Q: A methionine on one of the target's strands, beside a loop rich in proline and glycine, lies under the binder's first two helices. The target is a bacterial pyrimidine/purine nucleoside phosphorylase. What kind of evidence do we have?

Target: MAFPEKLTSVAIKVAANVYFDGAVVSRSVELPDGAKKTLGFMQRGQYEFNTRQAELMDIVSGSVEVMIPGADGPIRAVGGESFHVPADVEFAITVNEPTDYVCSFLPD

Starting binder: QSLFALFRGYPVKDMYFLLEKAYELDLEAEEKGEEFDASTFNPEDYEYTEEEVEEAIEASRNSAKFKKFMRKAFKKRAKNRH

Here is the predicted structure of the unmutated complex.
């Protein structure tokens, strides 16, 4: 399922979140209902992240392969696809081409 | 340091084979009453085929103990957010 082409009436944190010397950059947004997301972009490369809350990762465009310790094998996602990451885990992500994503933080 | 740094440059699916080898070492240490330090694991010590990787992925799917090992090995490592 594709993510909507635009979000409206959102609060946007002005300062970007910058990781891996700028290879991964995101912006934090808050929707009117209080839901929090990041809108991010990743260059081709291999990265590691951790979670505090469970997350839904929506891939807007691009291609990734993900290793979540304890999951049922590797996860692949291209534009229009999504995957969940559990709370309190470290995961690895290989970005095969410049990739655009939305990360939604899920309630406990 | 993230334990994933040991696998820098390896395809994600290959990590399943390599972690299976690390798990075998952890089990051997446990049998001897010893402590295995996963950070000393060297992926370069292993040669493997695509078939062996696919077998490791399938085996991981069917092993709750291996899944637990993987979750424990990577817990409390990375500080990076996104």
């Amino acid at each position: 399922m594709a993510f909507p082409e635009k979000l409206t009436s959102v609060a946007i944190k002005v300062a970007a979140n910058v990781y891996f010397d700028g290879a991964v950059v995101s912006r934090s947004v808050e929707l009117p209902d209080g839901a929090k997301k990041t809108l991010g972009f990743m260059q081709r490369g291999q990265y590691e992240f951790n979670t505090r809350q469970a997350e839904l990762m929506d891939i807007v465009s691009g291609s990734v392969e993900v290793m979540i310790p304890g999951a049922d094998g590797p996860i692949r996602a291209v534009g229009g696809e999504s995957f969940h990451v559990p709370a309190d885990v470290e995961f690895a992500i290989t970005v095969n081409e410049p990739t655009d994503y939305v990360c939604s933080f899920l309630p406990d | 340091q993230s334990l994933f740094a040991l696998f820098r440059g390896y395809p994600v699916k290959d990590m399943y084979f390599l972690l299976e080898k690390a798990y075998e070492l952890d089990l051997e240490a446990e049998e001897k009453g010893e402590e295995f330090d996963a950070s000393t694991f060297n992926p370069e010590d292993y040669e493997y085929t695509e078939e062996e990787v696919e077998e490791a992925i399938e085996a991981s799917r069917n092993s709750a103990k291996f899944k637990k090992f993987m979750r424990k090995a990577f817990k409390k490592r990375a500080k990076n957010r996104h």

A: The complexes are computer models, and every binding outcome is predicted from them rather than measured.

Q: The first trial pairs R71F and R81P. Binder R71 rests on target G70, while R81 grazes target N50 and R52.

A: The pair ranks worse than the start. F71 lies against target V89, and P81 only brushes Y19, F49 and N50. Losing the G70 contact or stiffening the tail could be responsible.

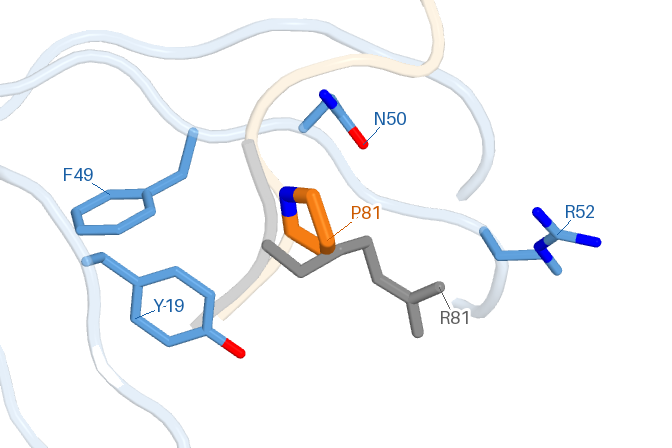
R81P near target Y19, F49, N50 and R52, with the old side chain gray, the new one orange and target residues blue. Throughout, dashed lines are the polar contacts of just the one model drawn; the discussion ignores those that don't recur across predictions.

Q: What about F4Y? F4, in helix 1, sits against target E48, M67, P69 and E90 to A92.

A: The modelled interface deteriorates. Tyrosine hydrogen-bonds to the target backbone at E90 and A92 but leaves P69. These contacts don't clearly explain the decline.

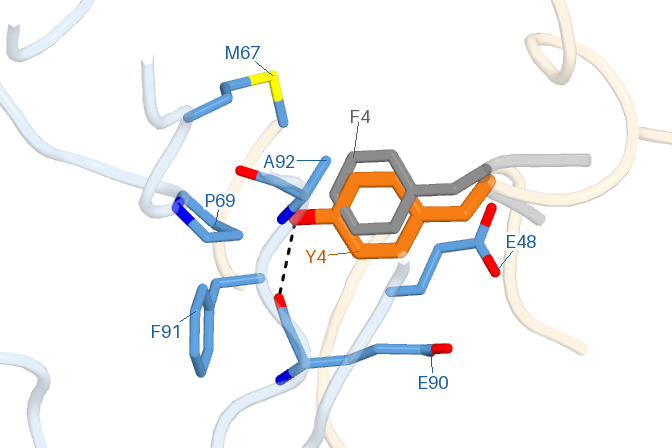
F4Y among target E48, M67, P69, E90, F91 and A92.

Q: R61, in helix 3, lies against target D72. How does R61N fare?

A: It ranks far worse, with no reliable binding pose. Asparagine is probably too short, and lacks the positive charge that suits an aspartate.

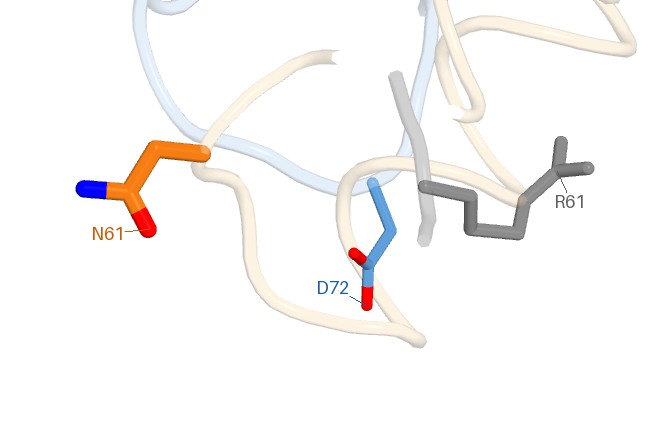
R61N by target D72, with the variant laid onto the earlier pose.

Q: Y10F comes with I57T. Y10 has a backbone hydrogen bond with target Q46, and I57 covers target P74.

A: Predicted affinity falls. Both F10 and binder G9 lose their bonds to Q46, and T57 only skims the target's D72 to P74. A smaller, polar residue may cover proline poorly, though neither mutation is isolated.

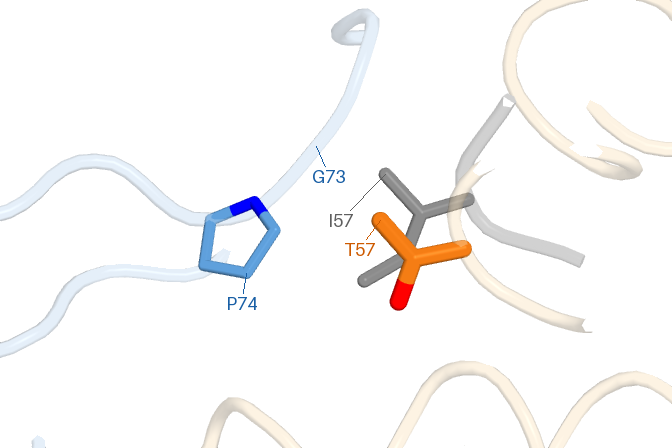
I57T beside target G73 and P74.

Q: Consider R8I, Y10W and Y16R. R8 forms a salt bridge with target E48, Y10 bonds to Q46, and Y16 lies across M67, G73 and P74, hydrogen-bonding to G73's backbone.

A: The set is predicted to be strongly deleterious, and no dependable pose emerges. Removing a salt bridge while placing charge on a hydrophobic patch plausibly contributes.

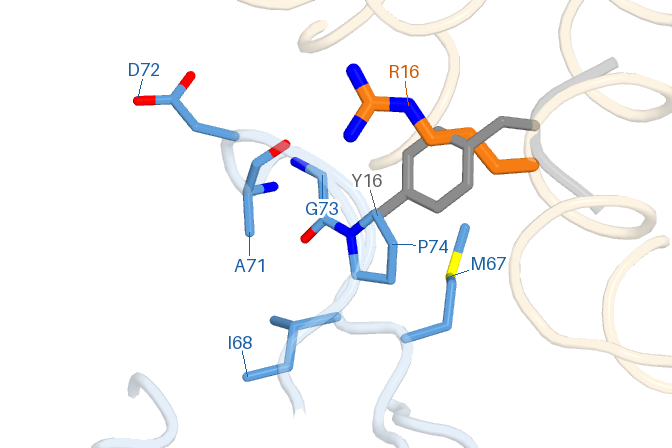
Y16R, laid onto the earlier pose, by target M67, I68 and A71 to P74.

Q: And F4L with H82N? F4 occupies its site by target M67 and F91, while the terminal H82 has no lasting contact.

A: The pair is predicted to be neutral, so the start remains the working design. L4 retains target E48, E90 and F91, and N82 stays free. The Q46 bonds disappear, but binder V12 gains target A92, I93 and T94, perhaps compensating.

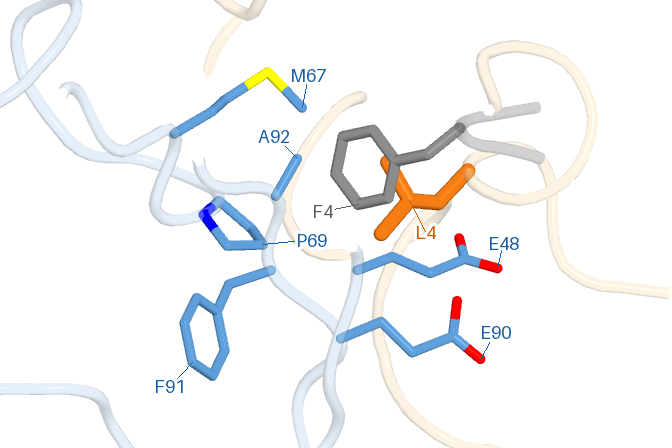
F4L with target E48, M67, P69, E90, F91 and A92.

Q: Next come F4Y, Y16W and K76R. F4 and Y16 both touch target M67, and binder K76, in a loop, has no stable partner.

A: Predicted affinity rises sharply, and all three enter the working design. Y4 bonds to target E90's backbone, and W16 spans M67 and D72 to P74. Binder R76 meets target N50, R52 and V89, and holds D88 by a salt bridge and a backbone hydrogen bond, despite R52's like charge. Since F4Y alone ranks worse, the gain probably comes from the broader ring, the arginine anchor or the combination.

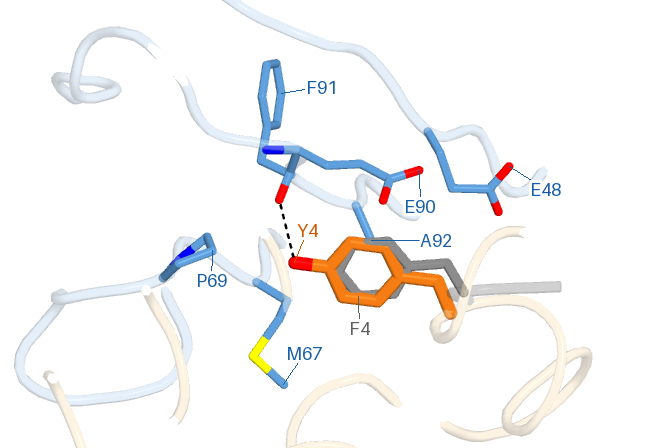
F4Y against target E48, M67, P69, E90, F91 and A92.

Q: What of K13E with A38F? K13, in helix 2, touches target P74, and loop residue A38 has no steady contact.

A: The modelled interface improves, and both are kept. E13 forms a salt bridge with the target's R76, while F38 stays off the interface. Charge complementarity is the likely reason, though F38 could act indirectly.

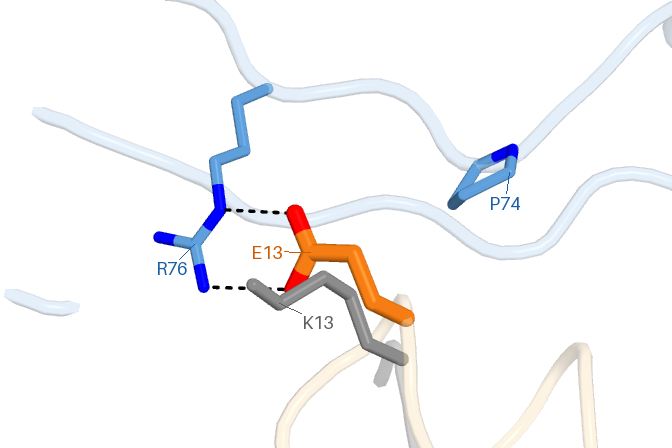
K13E near target P74 and R76.

Q: How about L19E and R81N? Binder L19 now touches target M67, and R81 has a backbone hydrogen bond with target Y19, close to R52's like charge.

A: This ranks far worse and yields no trustworthy pose. A carboxylate against methionine is a plausible cause, but R81N may share the blame.

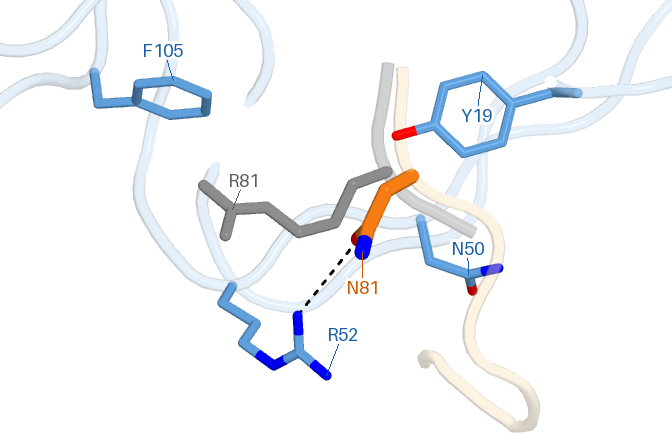
R81N near target Y19, N50, R52 and F105.

Q: Take Y4F, K67Q and F74I. Y4 and F74 hydrogen-bond to target E90's backbone, F74 also touches P69, and binder K67, in helix 4, contacts G70 and forms a salt bridge with D72.

A: The modelled interface deteriorates badly, leaving no convincing pose. A hydroxyl, a charge and a ring vanish together, possibly loosening several anchors at once.

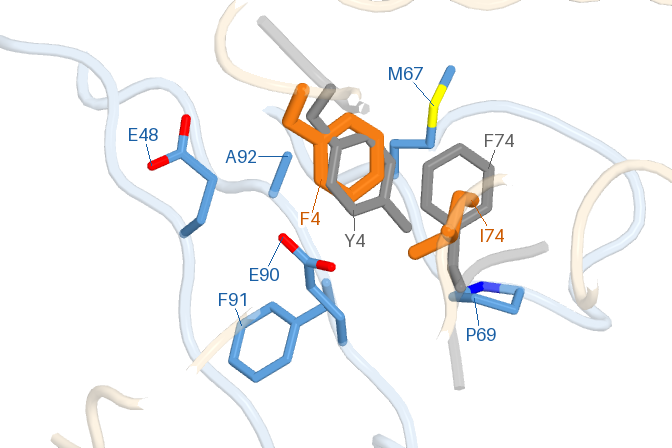
Y4F and F74I with target E48, M67, P69, E90, F91 and A92.

Q: A73, in helix 4, makes no persistent target contact. What does A73F do?

A: It is predicted to be beneficial and joins the working design. F73 has no steady contact either, and binder R71 leaves target P69, so the contacts don't explain the gain.

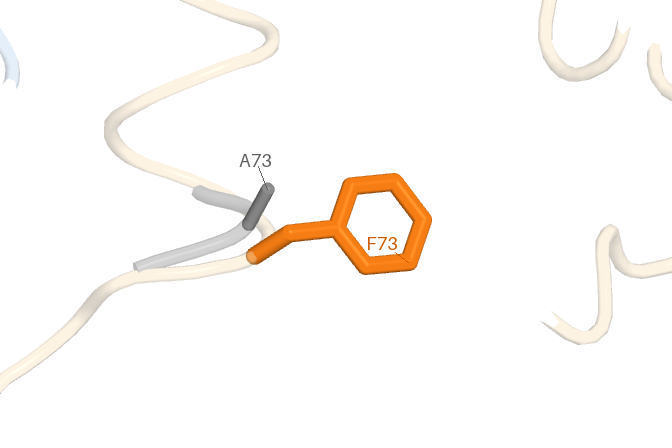
A73F, with no target residue close enough to draw.

Q: Now V12I, K67R and K75N. V12 sits on target E65, V66, M67 and P74, with a backbone hydrogen bond to E65. Binder K67 pairs with target D72, and K75 brushes N50 and D88 to E90.

A: Predicted affinity falls. I12 keeps the packing without the hydrogen bond, R67 touches target G70 without bridging to D72, and N75 remains marginal. Binder R77 also loses its salt bridge with target E90. Preserving chemical class may not preserve the geometry these bonds need.

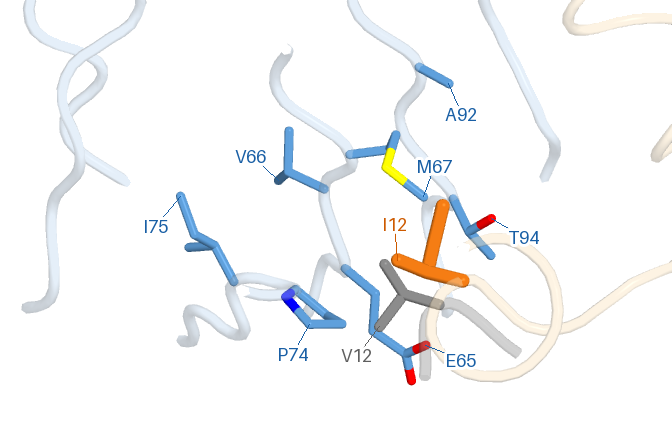
V12I among target E65, V66, M67, P74, I75, A92 and T94.

Q: And Y4F with R76Y? Y4 bonds to target E90's backbone, and binder R76 grips D88 beside N50, R52 and V89.

A: The pair ranks worse. F4 regains target P69 but loses the hydrogen bond. Y76 lies along N50 to R52 and keeps the backbone bond to D88, without the salt bridge. Packing apparently can't replace those polar links.

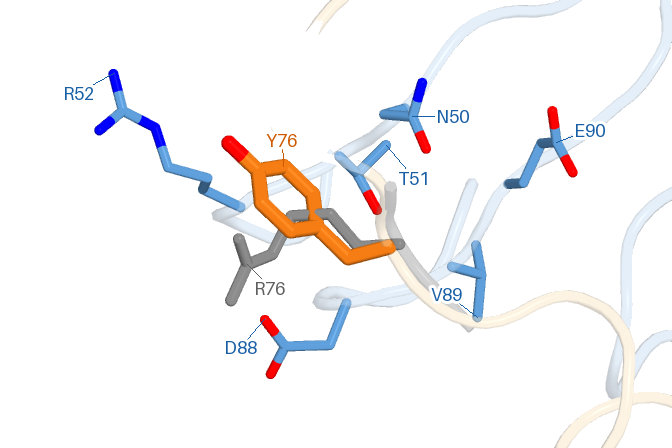
R76Y by target N50, T51, R52, D88, V89 and E90.

Q: What happens with K67E, R76K and R81H? Binder K67 and R76 pair with target D72 and D88, while R81 bonds to Y19 and rests on F105.

A: They are predicted to be highly deleterious. The pose shifts, E67 touches target P69 and G70, and K76 and H81 have no steady partners. Glutamate may be repelled by D72, and lysine at 76 again fails to engage D88.

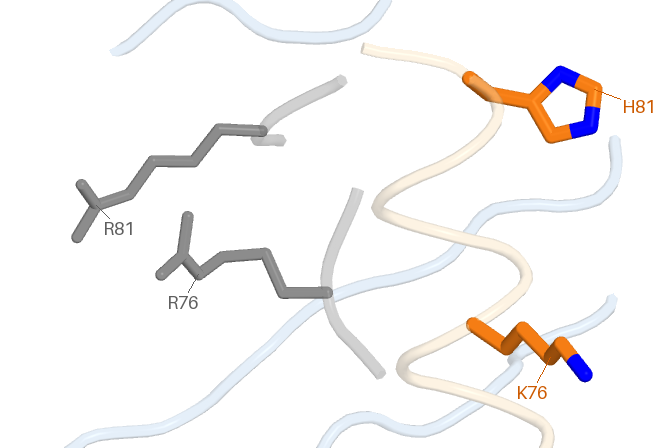
R76K and R81H, with the old binder laid onto the new pose and no target residue near enough to draw.

Q: Consider E13L, R77Q and R81F. E13 pairs with target R76, near the like-charged E65. R77 has a salt bridge to target E90 and a backbone bond with N50, and R81 touches Y19 and F105.

A: Predicted affinity falls steeply. The binder moves, L13 settles on target E65, P74 and R76, and Q77 and F81 disengage. The lost charge pairs probably matter.

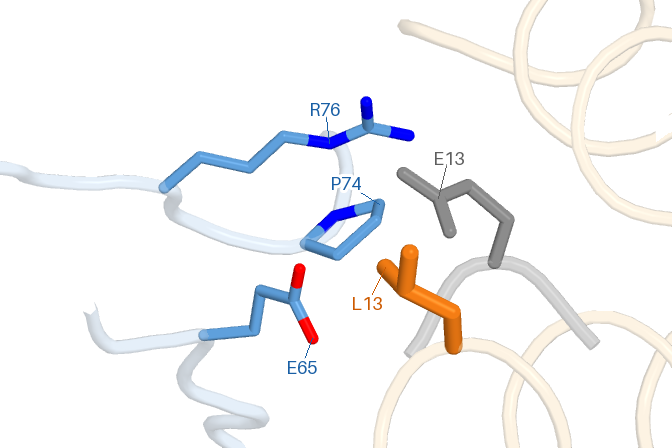
E13L beside target E65, P74 and R76.

Q: W16 covers target M67 and D72 to P74. What about W16V?

A: It ranks far worse. Valine reaches only target M67 and P74, and binder L19 also loses M67. This single mutation suggests the patch needs a broad ring.

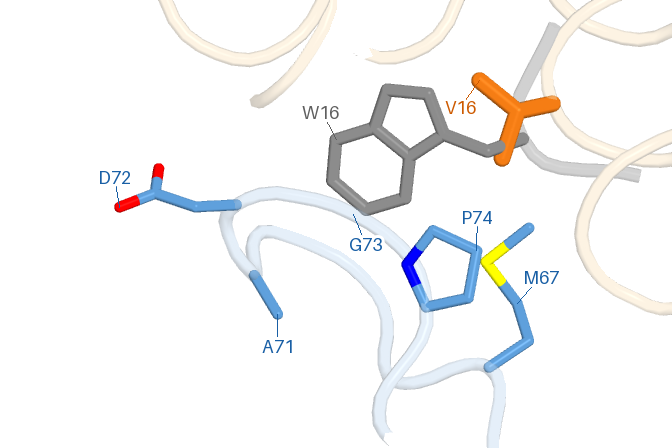
W16V by target M67 and A71 to P74.

Q: Which design is best overall?

A: The one carrying F4Y, K13E, Y16W, A38F, A73F and K76R. It ranks far better than the start, with a confidently predicted interface.

Final binder: QSLYALFRGYPVEDMWFLLEKAYELDLEAEEKGEEFDFSTFNPEDYEYTEEEVEEAIEASRNSAKFKKFMRKFFKRRAKNRH

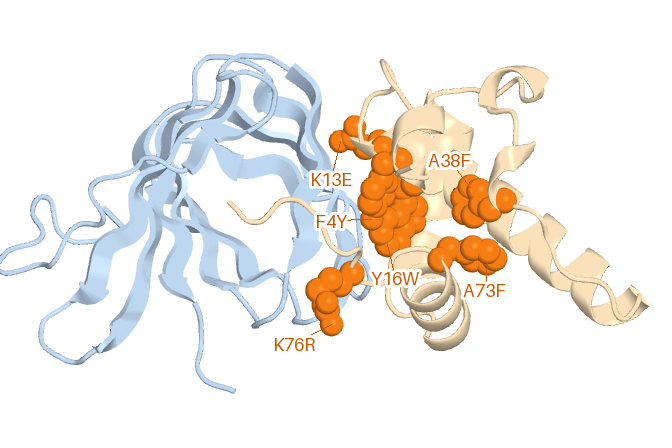
The final complex, with the target pale blue, the binder pale orange and changed side chains as orange spheres.

Q: So what does this target want from a binder?

A: The predictions favor hydrophobic cover over target M67, P69 and P74, supplied by binder V12, M15, L19, I57, M70 and especially a large aromatic at 16. Tyrosine at 4 belongs to the best combination, though it ranks worse alone.

Around that core, they favor binder R61 and K67 facing target D72, R76 facing D88, R77 facing E90, and E13 facing the target's R76. The binder's tail also ends up engaged, with R81 on target F105 and H82 among F49, M57, F91, Y101 and C103, though neither is tested alone.

They disfavor shrinking binder residue 16 or 61. Less certainly, since the mutations come in groups, they argue against putting charge on target M67 or disturbing the salt bridges, even by swapping lysine and arginine.